Researcher: The target is translation initiation factor IF-1 2: MAKEDTIQMQGEVLENLPSATFKIKLENGHVVLGHISGKMRMHYIRILPGDKVTVELTPYDLSRARIVFRAK

The starting binder is a nanobody, numbered sequentially along its chain: QVQLAETGGGLVQPGGARTLSCAASESISRFLILGWYRQAPGKPRELVAEIYYGGKTKYGDSLKGRFTISRDNAANTVNLQMNNLAPEDTALYYCNAKLVPGLRTQDYWGQGTQVTVSS

Backbone model:
Amino acid sequence: MAKEDTIQMQGEVLENLPSATFKIKLENGHVVLGHISGKMRMHYIRILPGDKVTVELTPYDLSRARIVFRAK
Amino acid sequence: QVQLAETGGGLVQPGGARTLSCAASESISRFLILGWYRQAPGKPRELVAEIYYGGKTKYGDSLKGRFTISRDNAANTVNLQMNNLAPEDTALYYCNAKLVPGLRTQDYWGQGTQVTVSS
């Protein structure tokens, strides 16, 4: 199947890191490394500490997340 | 350190049913993936069922809808309902949980509970 199973979670950006990565505290209390989705990069979405985000994780690497939506 | 403890194993007649339970040393609501695996003598460990954060479930191909994984947040357990058991279901059943403490994926395994289906 071309579309992979993902785990969607809410999180809060804790800090911005080099190379367009972000430390994100997930709603379950864990901290993961996030990167912004290509779609959000194309729309010039800025991510700042304190932002609430929706992320996707894959079962193959749960320590890394893709940021797919920024809420306020 | 997460600890997992399986219960519910034992001897079962063919066609019977059994519920396995896995208790965790911390809240199961924190786990990203909870699962059940099994291993029969001389065979590789195989997936029985997984339940993802948010409730999505996946099952091993050979189980044909006879098994159901669920979470019980009040009891802090992940459970496996097994129906219509057959001798080929005889195996050591393991609970597995996946977390990301400290930015690293961690797998935790229980010691296993034996299910034996008599012929």

Where do they meet?

Modeller: The site spans target strands bearing Ile7, Met9 and His30 to Leu33, and loops bearing Asp5, Glu27, Asn28 and Pro59 to Ser63. All structures and effects of sequence changes here are inferred from predictions, not measured.

Researcher: The first candidate changes the binder with Arg30Gly and Leu32Met in CDR1, and Leu103Ile in CDR3.

Modeller: The set is predicted to be tolerated, leaving the baseline as it is. Gly30 keeps only a backbone hydrogen bond to the target's Asn28, while Met32 extends to the target's His30 and Leu57. Binder residues 100 and 103 gain backbone bonds with the target's Val31, so losses and gains may cancel.

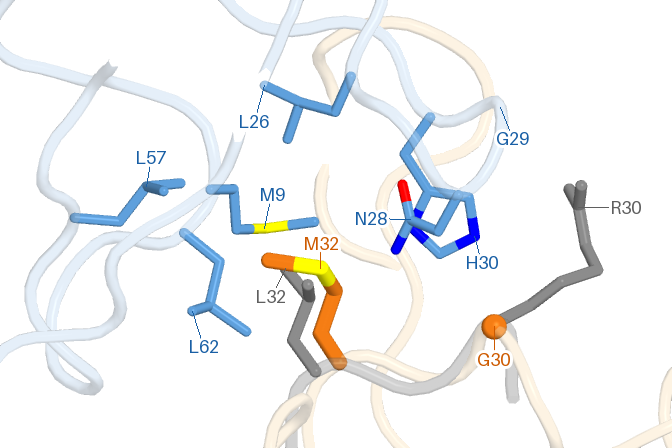
Leu32Met and Arg30Gly near the target's Met9, Asn28 and His30, with old side chains gray, new ones orange and target residues blue. These views use one predicted model apiece and draw its polar contacts as dashes; a bond that most other predictions lack is treated as absent in the text.

Researcher: What about Ser29Leu, Arg30Lys and Tyr53Ala?

Modeller: A large predicted loss, with no reliable placement of the binder. Alanine removes a CDR2 ring that lies against the target's Met9 and Asn28 and hydrogen-bonds to its Glu27. That could matter, but the three changes cannot be separated.

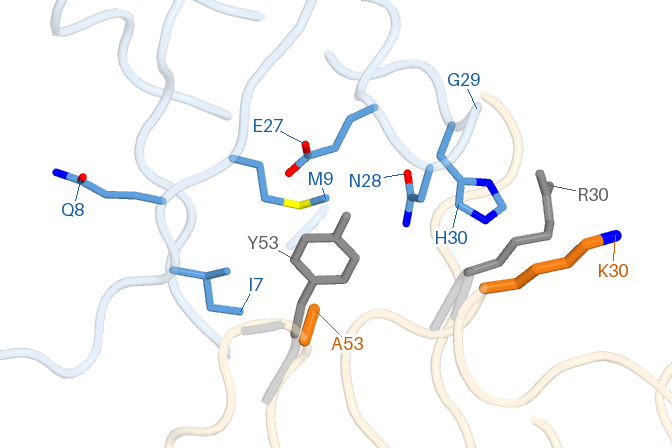
Tyr53Ala and Arg30Lys beside the target's Met9, Glu27 and Asn28.

Researcher: And Thr105His alone, in CDR3?

Modeller: Predicted affinity is higher, and this becomes the baseline. Threonine hydrogen-bonds to the backbone of the target's Ser63. Histidine bonds to the backbone of neighbouring Leu62 instead, while still resting against that leucine. A compact ring with polar nitrogens may suit both jobs.

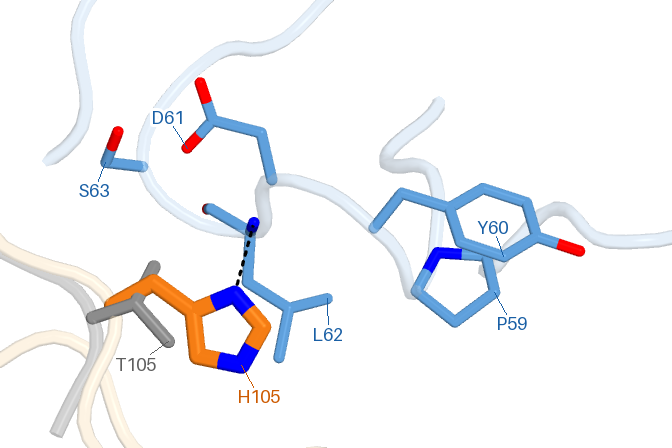
Thr105His beside the target's Leu62 and Ser63.

Researcher: With His105 in place, what do Arg30Gln, Leu99Ile and Val100Phe do?

Modeller: This is expected to be a much weaker binder, and its position is uncertain. The baseline's Leu99 meets the target's His30, and Val100 sits against the target's Leu62 and Ser63. Phenylalanine might crowd that spot, though it is not tested alone.

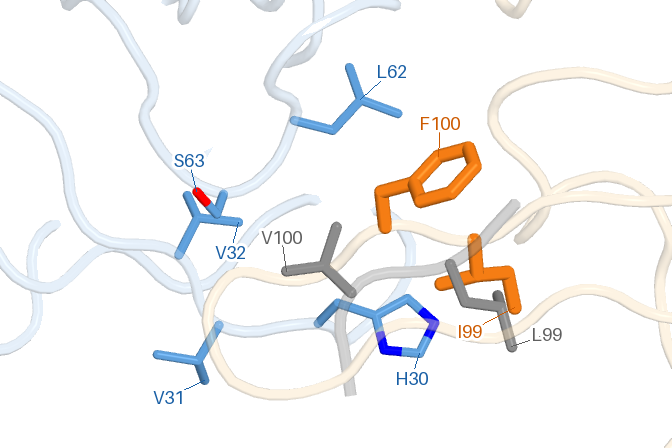
Val100Phe and Leu99Ile near the target's His30, Leu62 and Ser63.

Researcher: Next come Phe31Tyr, Tyr53Phe and Leu103Ile.

Modeller: Predicted affinity is far lower, and no dependable complex emerges. Phe53 lacks the hydroxyl for bonding to the target's Glu27, while the binder's Phe31 only grazes the target's Asn28 to begin with. Ile103 appears in the tolerated first candidate, so the cause is unclear.

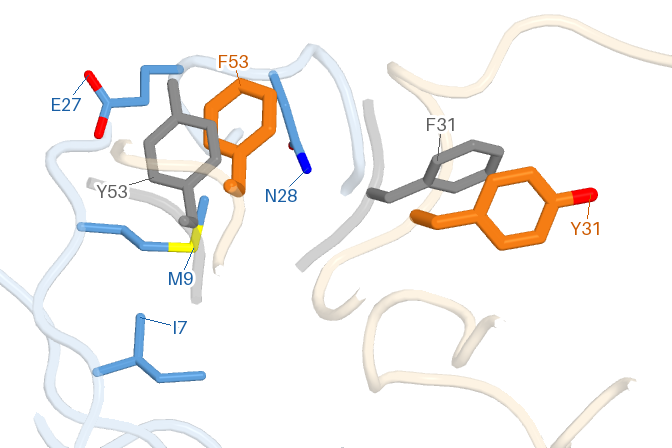
Tyr53Phe and Phe31Tyr near the target's Glu27 and Asn28.

Researcher: Does His105Tyr make a difference?

Modeller: It is predicted to be damaging. Tyrosine still touches the target's Leu62 but loses the hydrogen bond to its backbone. A ring alone seems insufficient, and the polar group's placement probably matters.

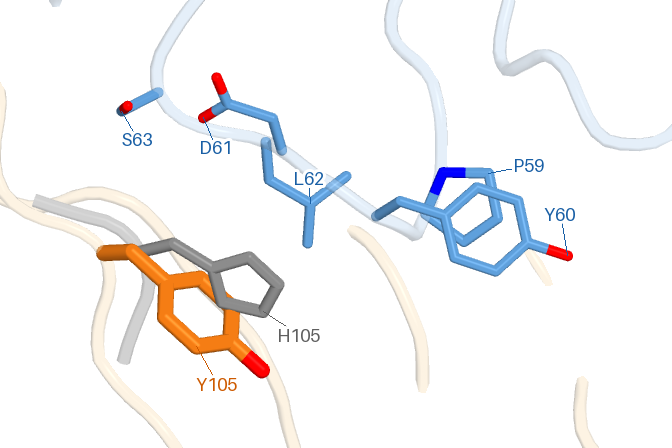
His105Tyr beside the target's Leu62.

Researcher: How does Leu32Val fare?

Modeller: It brings a predicted loss. Valine keeps the target's Met9 and Leu62 and adds its Ile7, but the binder's Tyr53 loses its bond to the target's Glu27, and Lys98 comes away from the target's Leu62. A shorter side chain may shift how the binder sits.

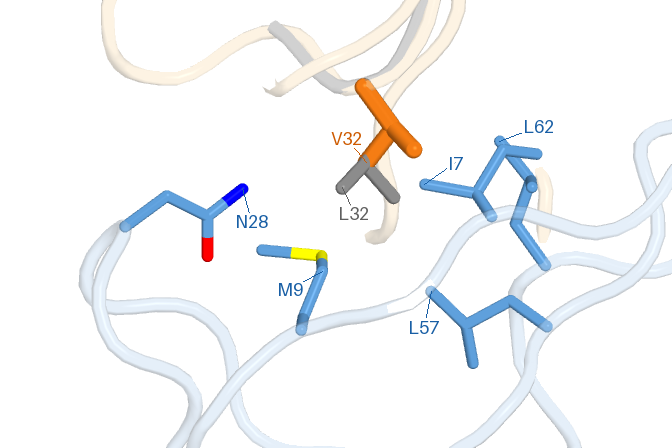
Leu32Val among the target's Ile7, Met9 and Leu62.

Researcher: Take Tyr52Ile, Leu99Phe and His105Ala together.

Modeller: They are predicted to be severely damaging, leaving no trustworthy arrangement. Alanine cannot make histidine's side-chain bond to the target's Leu62 backbone, and the binder's contacts with the target's Ile7 and His30 are altered too. Any of these could contribute.

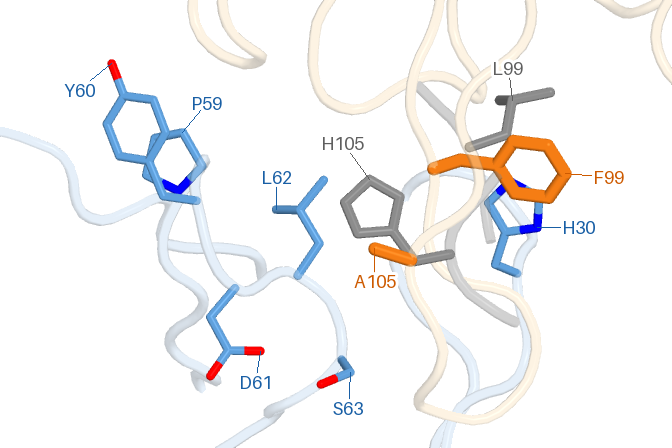
His105Ala and Leu99Phe near the target's Leu62 and His30.

Researcher: What of Ser29Gln, Tyr52Met and Pro101Leu?

Modeller: The predicted loss is large, and the binding geometry is unresolved. The binder's Ser29 and Pro101 hardly reach the target, although proline may shape CDR3. Methionine replaces a CDR2 ring against the target's Ile7 with a flexible chain, another possible cost.

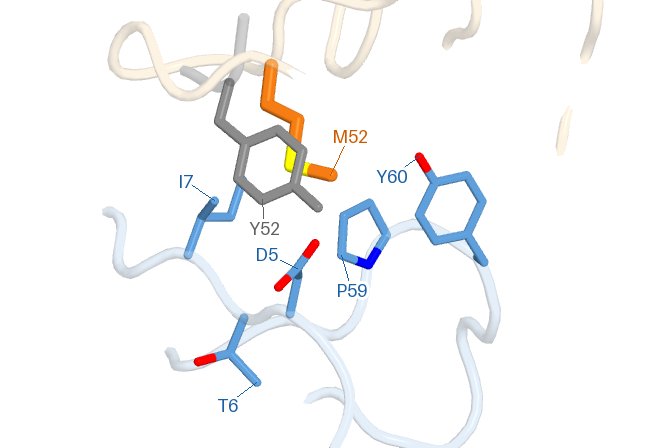
Tyr52Met near the target's Asp5, Ile7 and Pro59.

Researcher: Suppose we combine Arg30Gly, Tyr53Phe and His105Thr.

Modeller: That is expected to be a weaker binder. Gly30 keeps just one bond, to the target's Asn28. Phe53 retains its packing without the bond to the target's Glu27, and Thr105 only brushes the target's Leu62 and Ser63. A new backbone bond from Leu103 to the target's Val31 apparently cannot compensate.

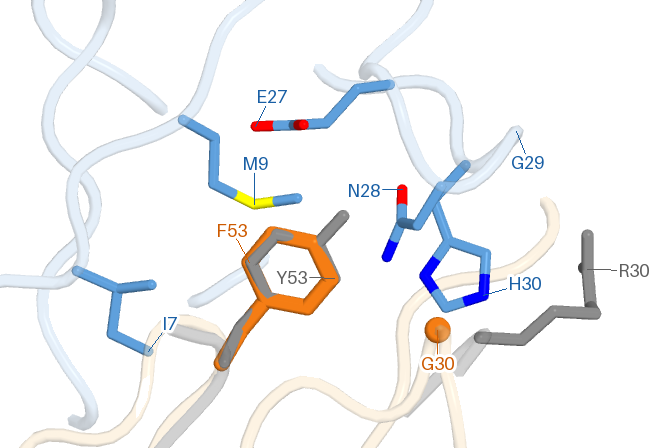
Tyr53Phe and Arg30Gly near the target's Glu27, Asn28 and His30.

Researcher: And Ser29Tyr, Arg30Asn and His105Thr?

Modeller: Predicted affinity is lower. Here threonine does bond to the target's Leu62 backbone, so that bond alone guarantees little. Asn30 makes fewer hydrogen bonds than arginine, the binder's Tyr53 leaves the target's Asn28, and Tyr29 remains peripheral.

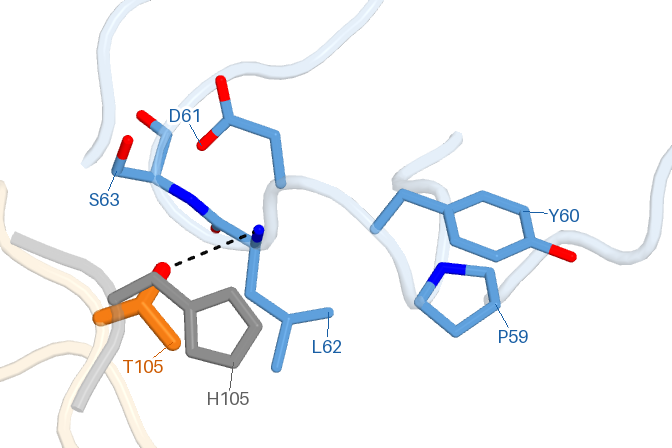
His105Thr beside the target's Leu62 and Ser63.

Researcher: What does Leu32Ala do by itself?

Modeller: It causes a large predicted loss, with no credible docking. A methyl group probably cannot fill the space between the target's Met9 and Leu62. From leucine through valine to alanine, the prediction worsens as the side chain shrinks.

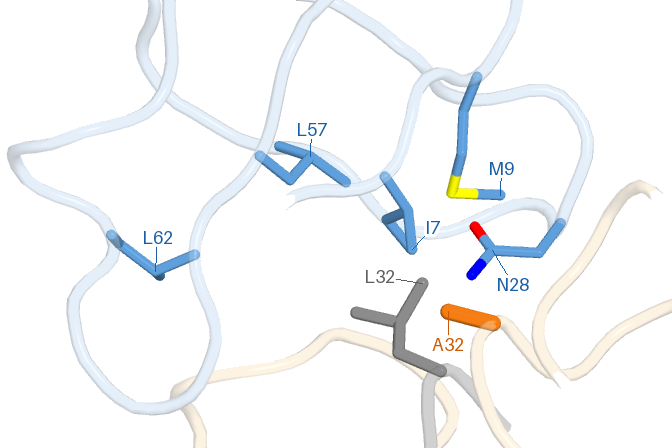
Leu32Ala near the target's Met9 and Leu62.

Researcher: Consider Ser29Arg, Arg30Lys and Lys98Arg.

Modeller: The combination is predicted to be damaging, and its placement is doubtful. Positions 30 and 98 stay positive, but the baseline uses them for hydrogen bonds to the target's Asn28 and His30 and packing against its Leu62. Shape may matter more than charge, though the added Arg29 confounds this.

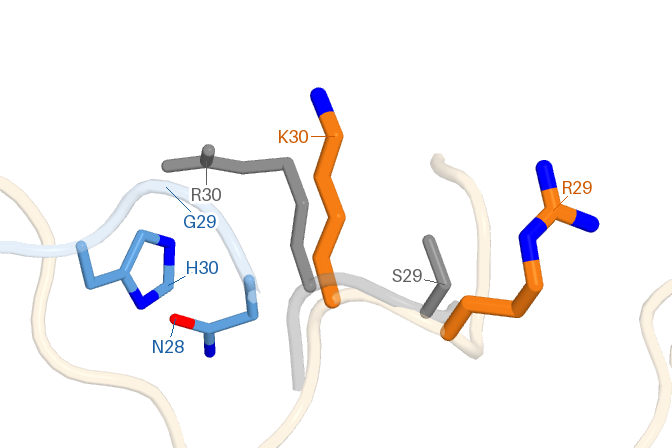
Arg30Lys and Ser29Arg near the target's Asn28 and His30.

Researcher: How about Arg30Lys, Lys58Arg and Leu103Val?

Modeller: Predicted affinity is much lower, without a convincing complex. Arginine could in principle keep Lys58's salt bridge to the target's Asp5, while valine has less reach toward the target's Val31, Val32 and Leu33. Lys30 recurs in losses, but never alone.

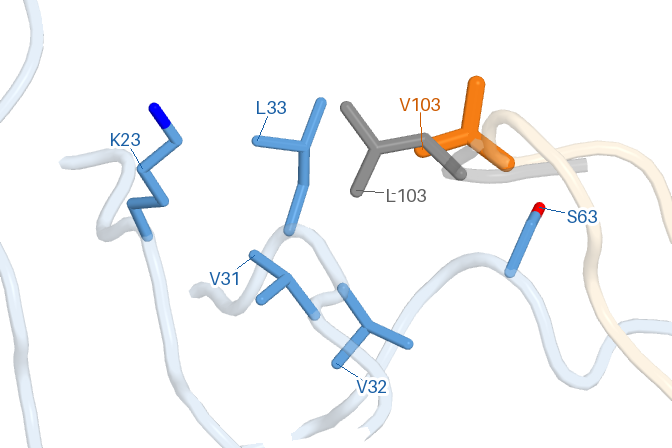
Leu103Val beside the target's Val31, Val32 and Leu33.

Researcher: What happens with Ile33Arg, in CDR1?

Modeller: A large predicted loss follows, and the binder has no well-defined position. Isoleucine nestles among the target's Ile7, Pro59 and Leu62, a nonpolar patch that probably accommodates a long, charged side chain poorly.

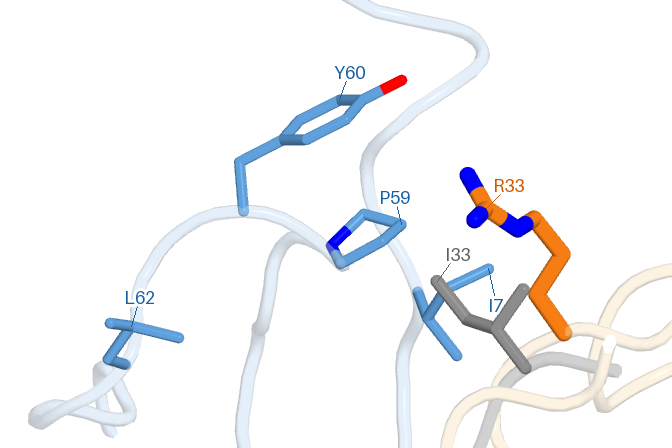
Ile33Arg among the target's Ile7, Pro59 and Leu62.

Researcher: And Ile33Phe with Pro101Tyr and His105Tyr?

Modeller: This is expected to be a far weaker binder, again with uncertain geometry. Phenylalanine is nonpolar but may be too bulky for that patch. However, Tyr105 is already unfavorable alone, and losing proline could reshape CDR3.

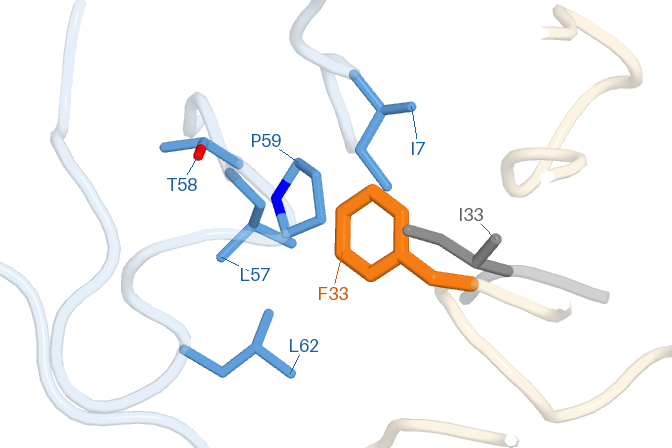
Ile33Phe near the target's Ile7, Pro59 and Leu62.

Researcher: What about Ser29Tyr, Leu32Phe and Tyr52Trp?

Modeller: They give a large predicted gain and become the baseline. Phe32 keeps the target's Met9 and Leu62 and adds its Leu26, His30 and Leu57. Where Tyr52 meets only the target's Ile7, Trp52 also covers its Asp5, Thr6 and Pro59. The binder's Arg30 now leans on the target's His30, while Tyr29 makes little contact. Fuller packing by Phe32 and Trp52 is a plausible explanation, but neither is isolated.

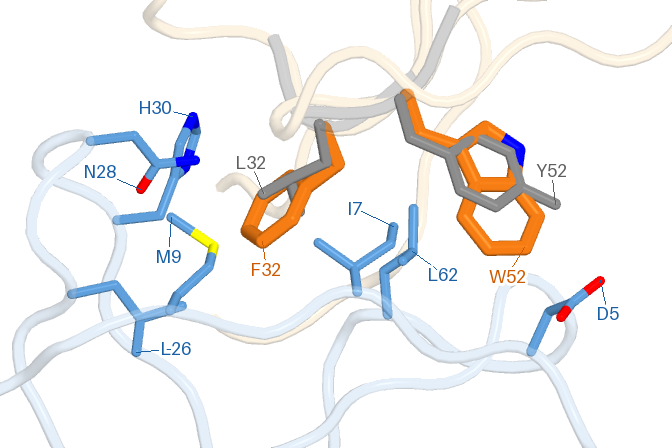
Leu32Phe and Tyr52Trp near the target's Asp5, Ile7, Met9, Leu26 and Leu62.

Researcher: On that baseline, what does Val100His do?

Modeller: It is predicted to be strongly damaging. Histidine keeps the target's Leu62 but loses its Ser63 and the backbone bond to its His30. The binder's Arg30 also loses its bonds to the target's Asn28. New contacts from the binder's Ile33 and Glu50 to the target's Tyr60 suggest that the larger ring shifts the whole interface.

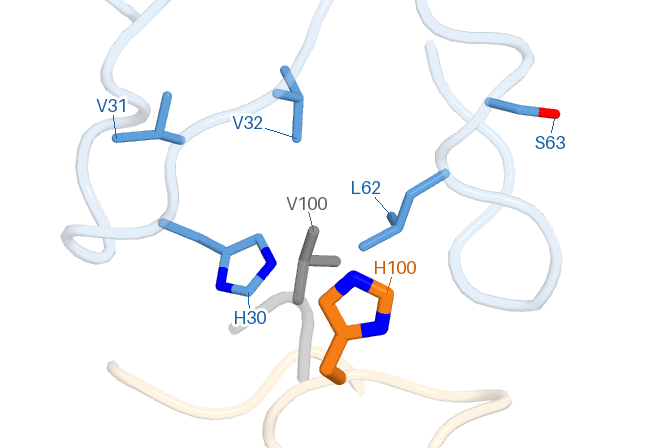
Val100His near the target's His30, Leu62 and Ser63.

Researcher: Which design is best overall?

Modeller: The one carrying Ser29Tyr, Leu32Phe, Tyr52Trp and Thr105His, a large predicted gain over the start with a confidently modelled interface: QVQLAETGGGLVQPGGARTLSCAASESIYRFFILGWYRQAPGKPRELVAEIWYGGKTKYGDSLKGRFTISRDNAANTVNLQMNNLAPEDTALYYCNAKLVPGLRHQDYWGQGTQVTVSS

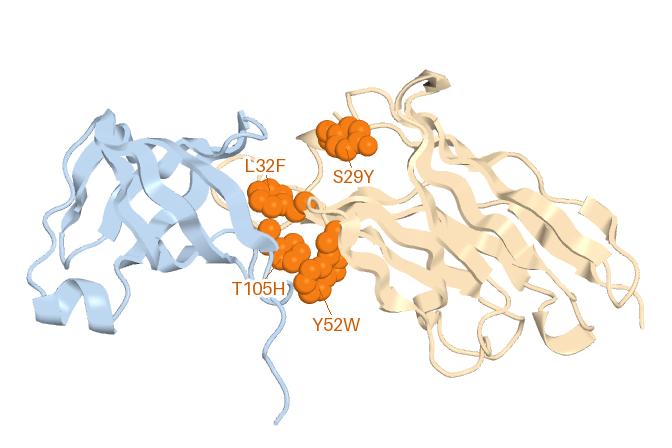
The whole final complex, with the target pale blue, the binder pale orange and side chains that differ from the start as orange spheres.

Researcher: So what does this target want from a binder?

Modeller: The predictions favor a large hydrophobic side chain at binder position 32, filling the space around the target's Met9, Leu57 and Leu62, together with a broad aromatic at 52 over its Ile7 and Pro59. They favor isoleucine at 33, compact valine at 100, and histidine at 105 bonding to the target's Leu62 backbone.

The best design also keeps Arg30 by the target's Asn28 and His30, Tyr53 against its Met9, Leu103 along its Val31 to Leu33, and Lys56 and Lys58 paired with its Asp5, though none of these is tested alone. The predictions argue against shrinking position 32, putting arginine at 33, placing a ring at 100, or using tyrosine at 105.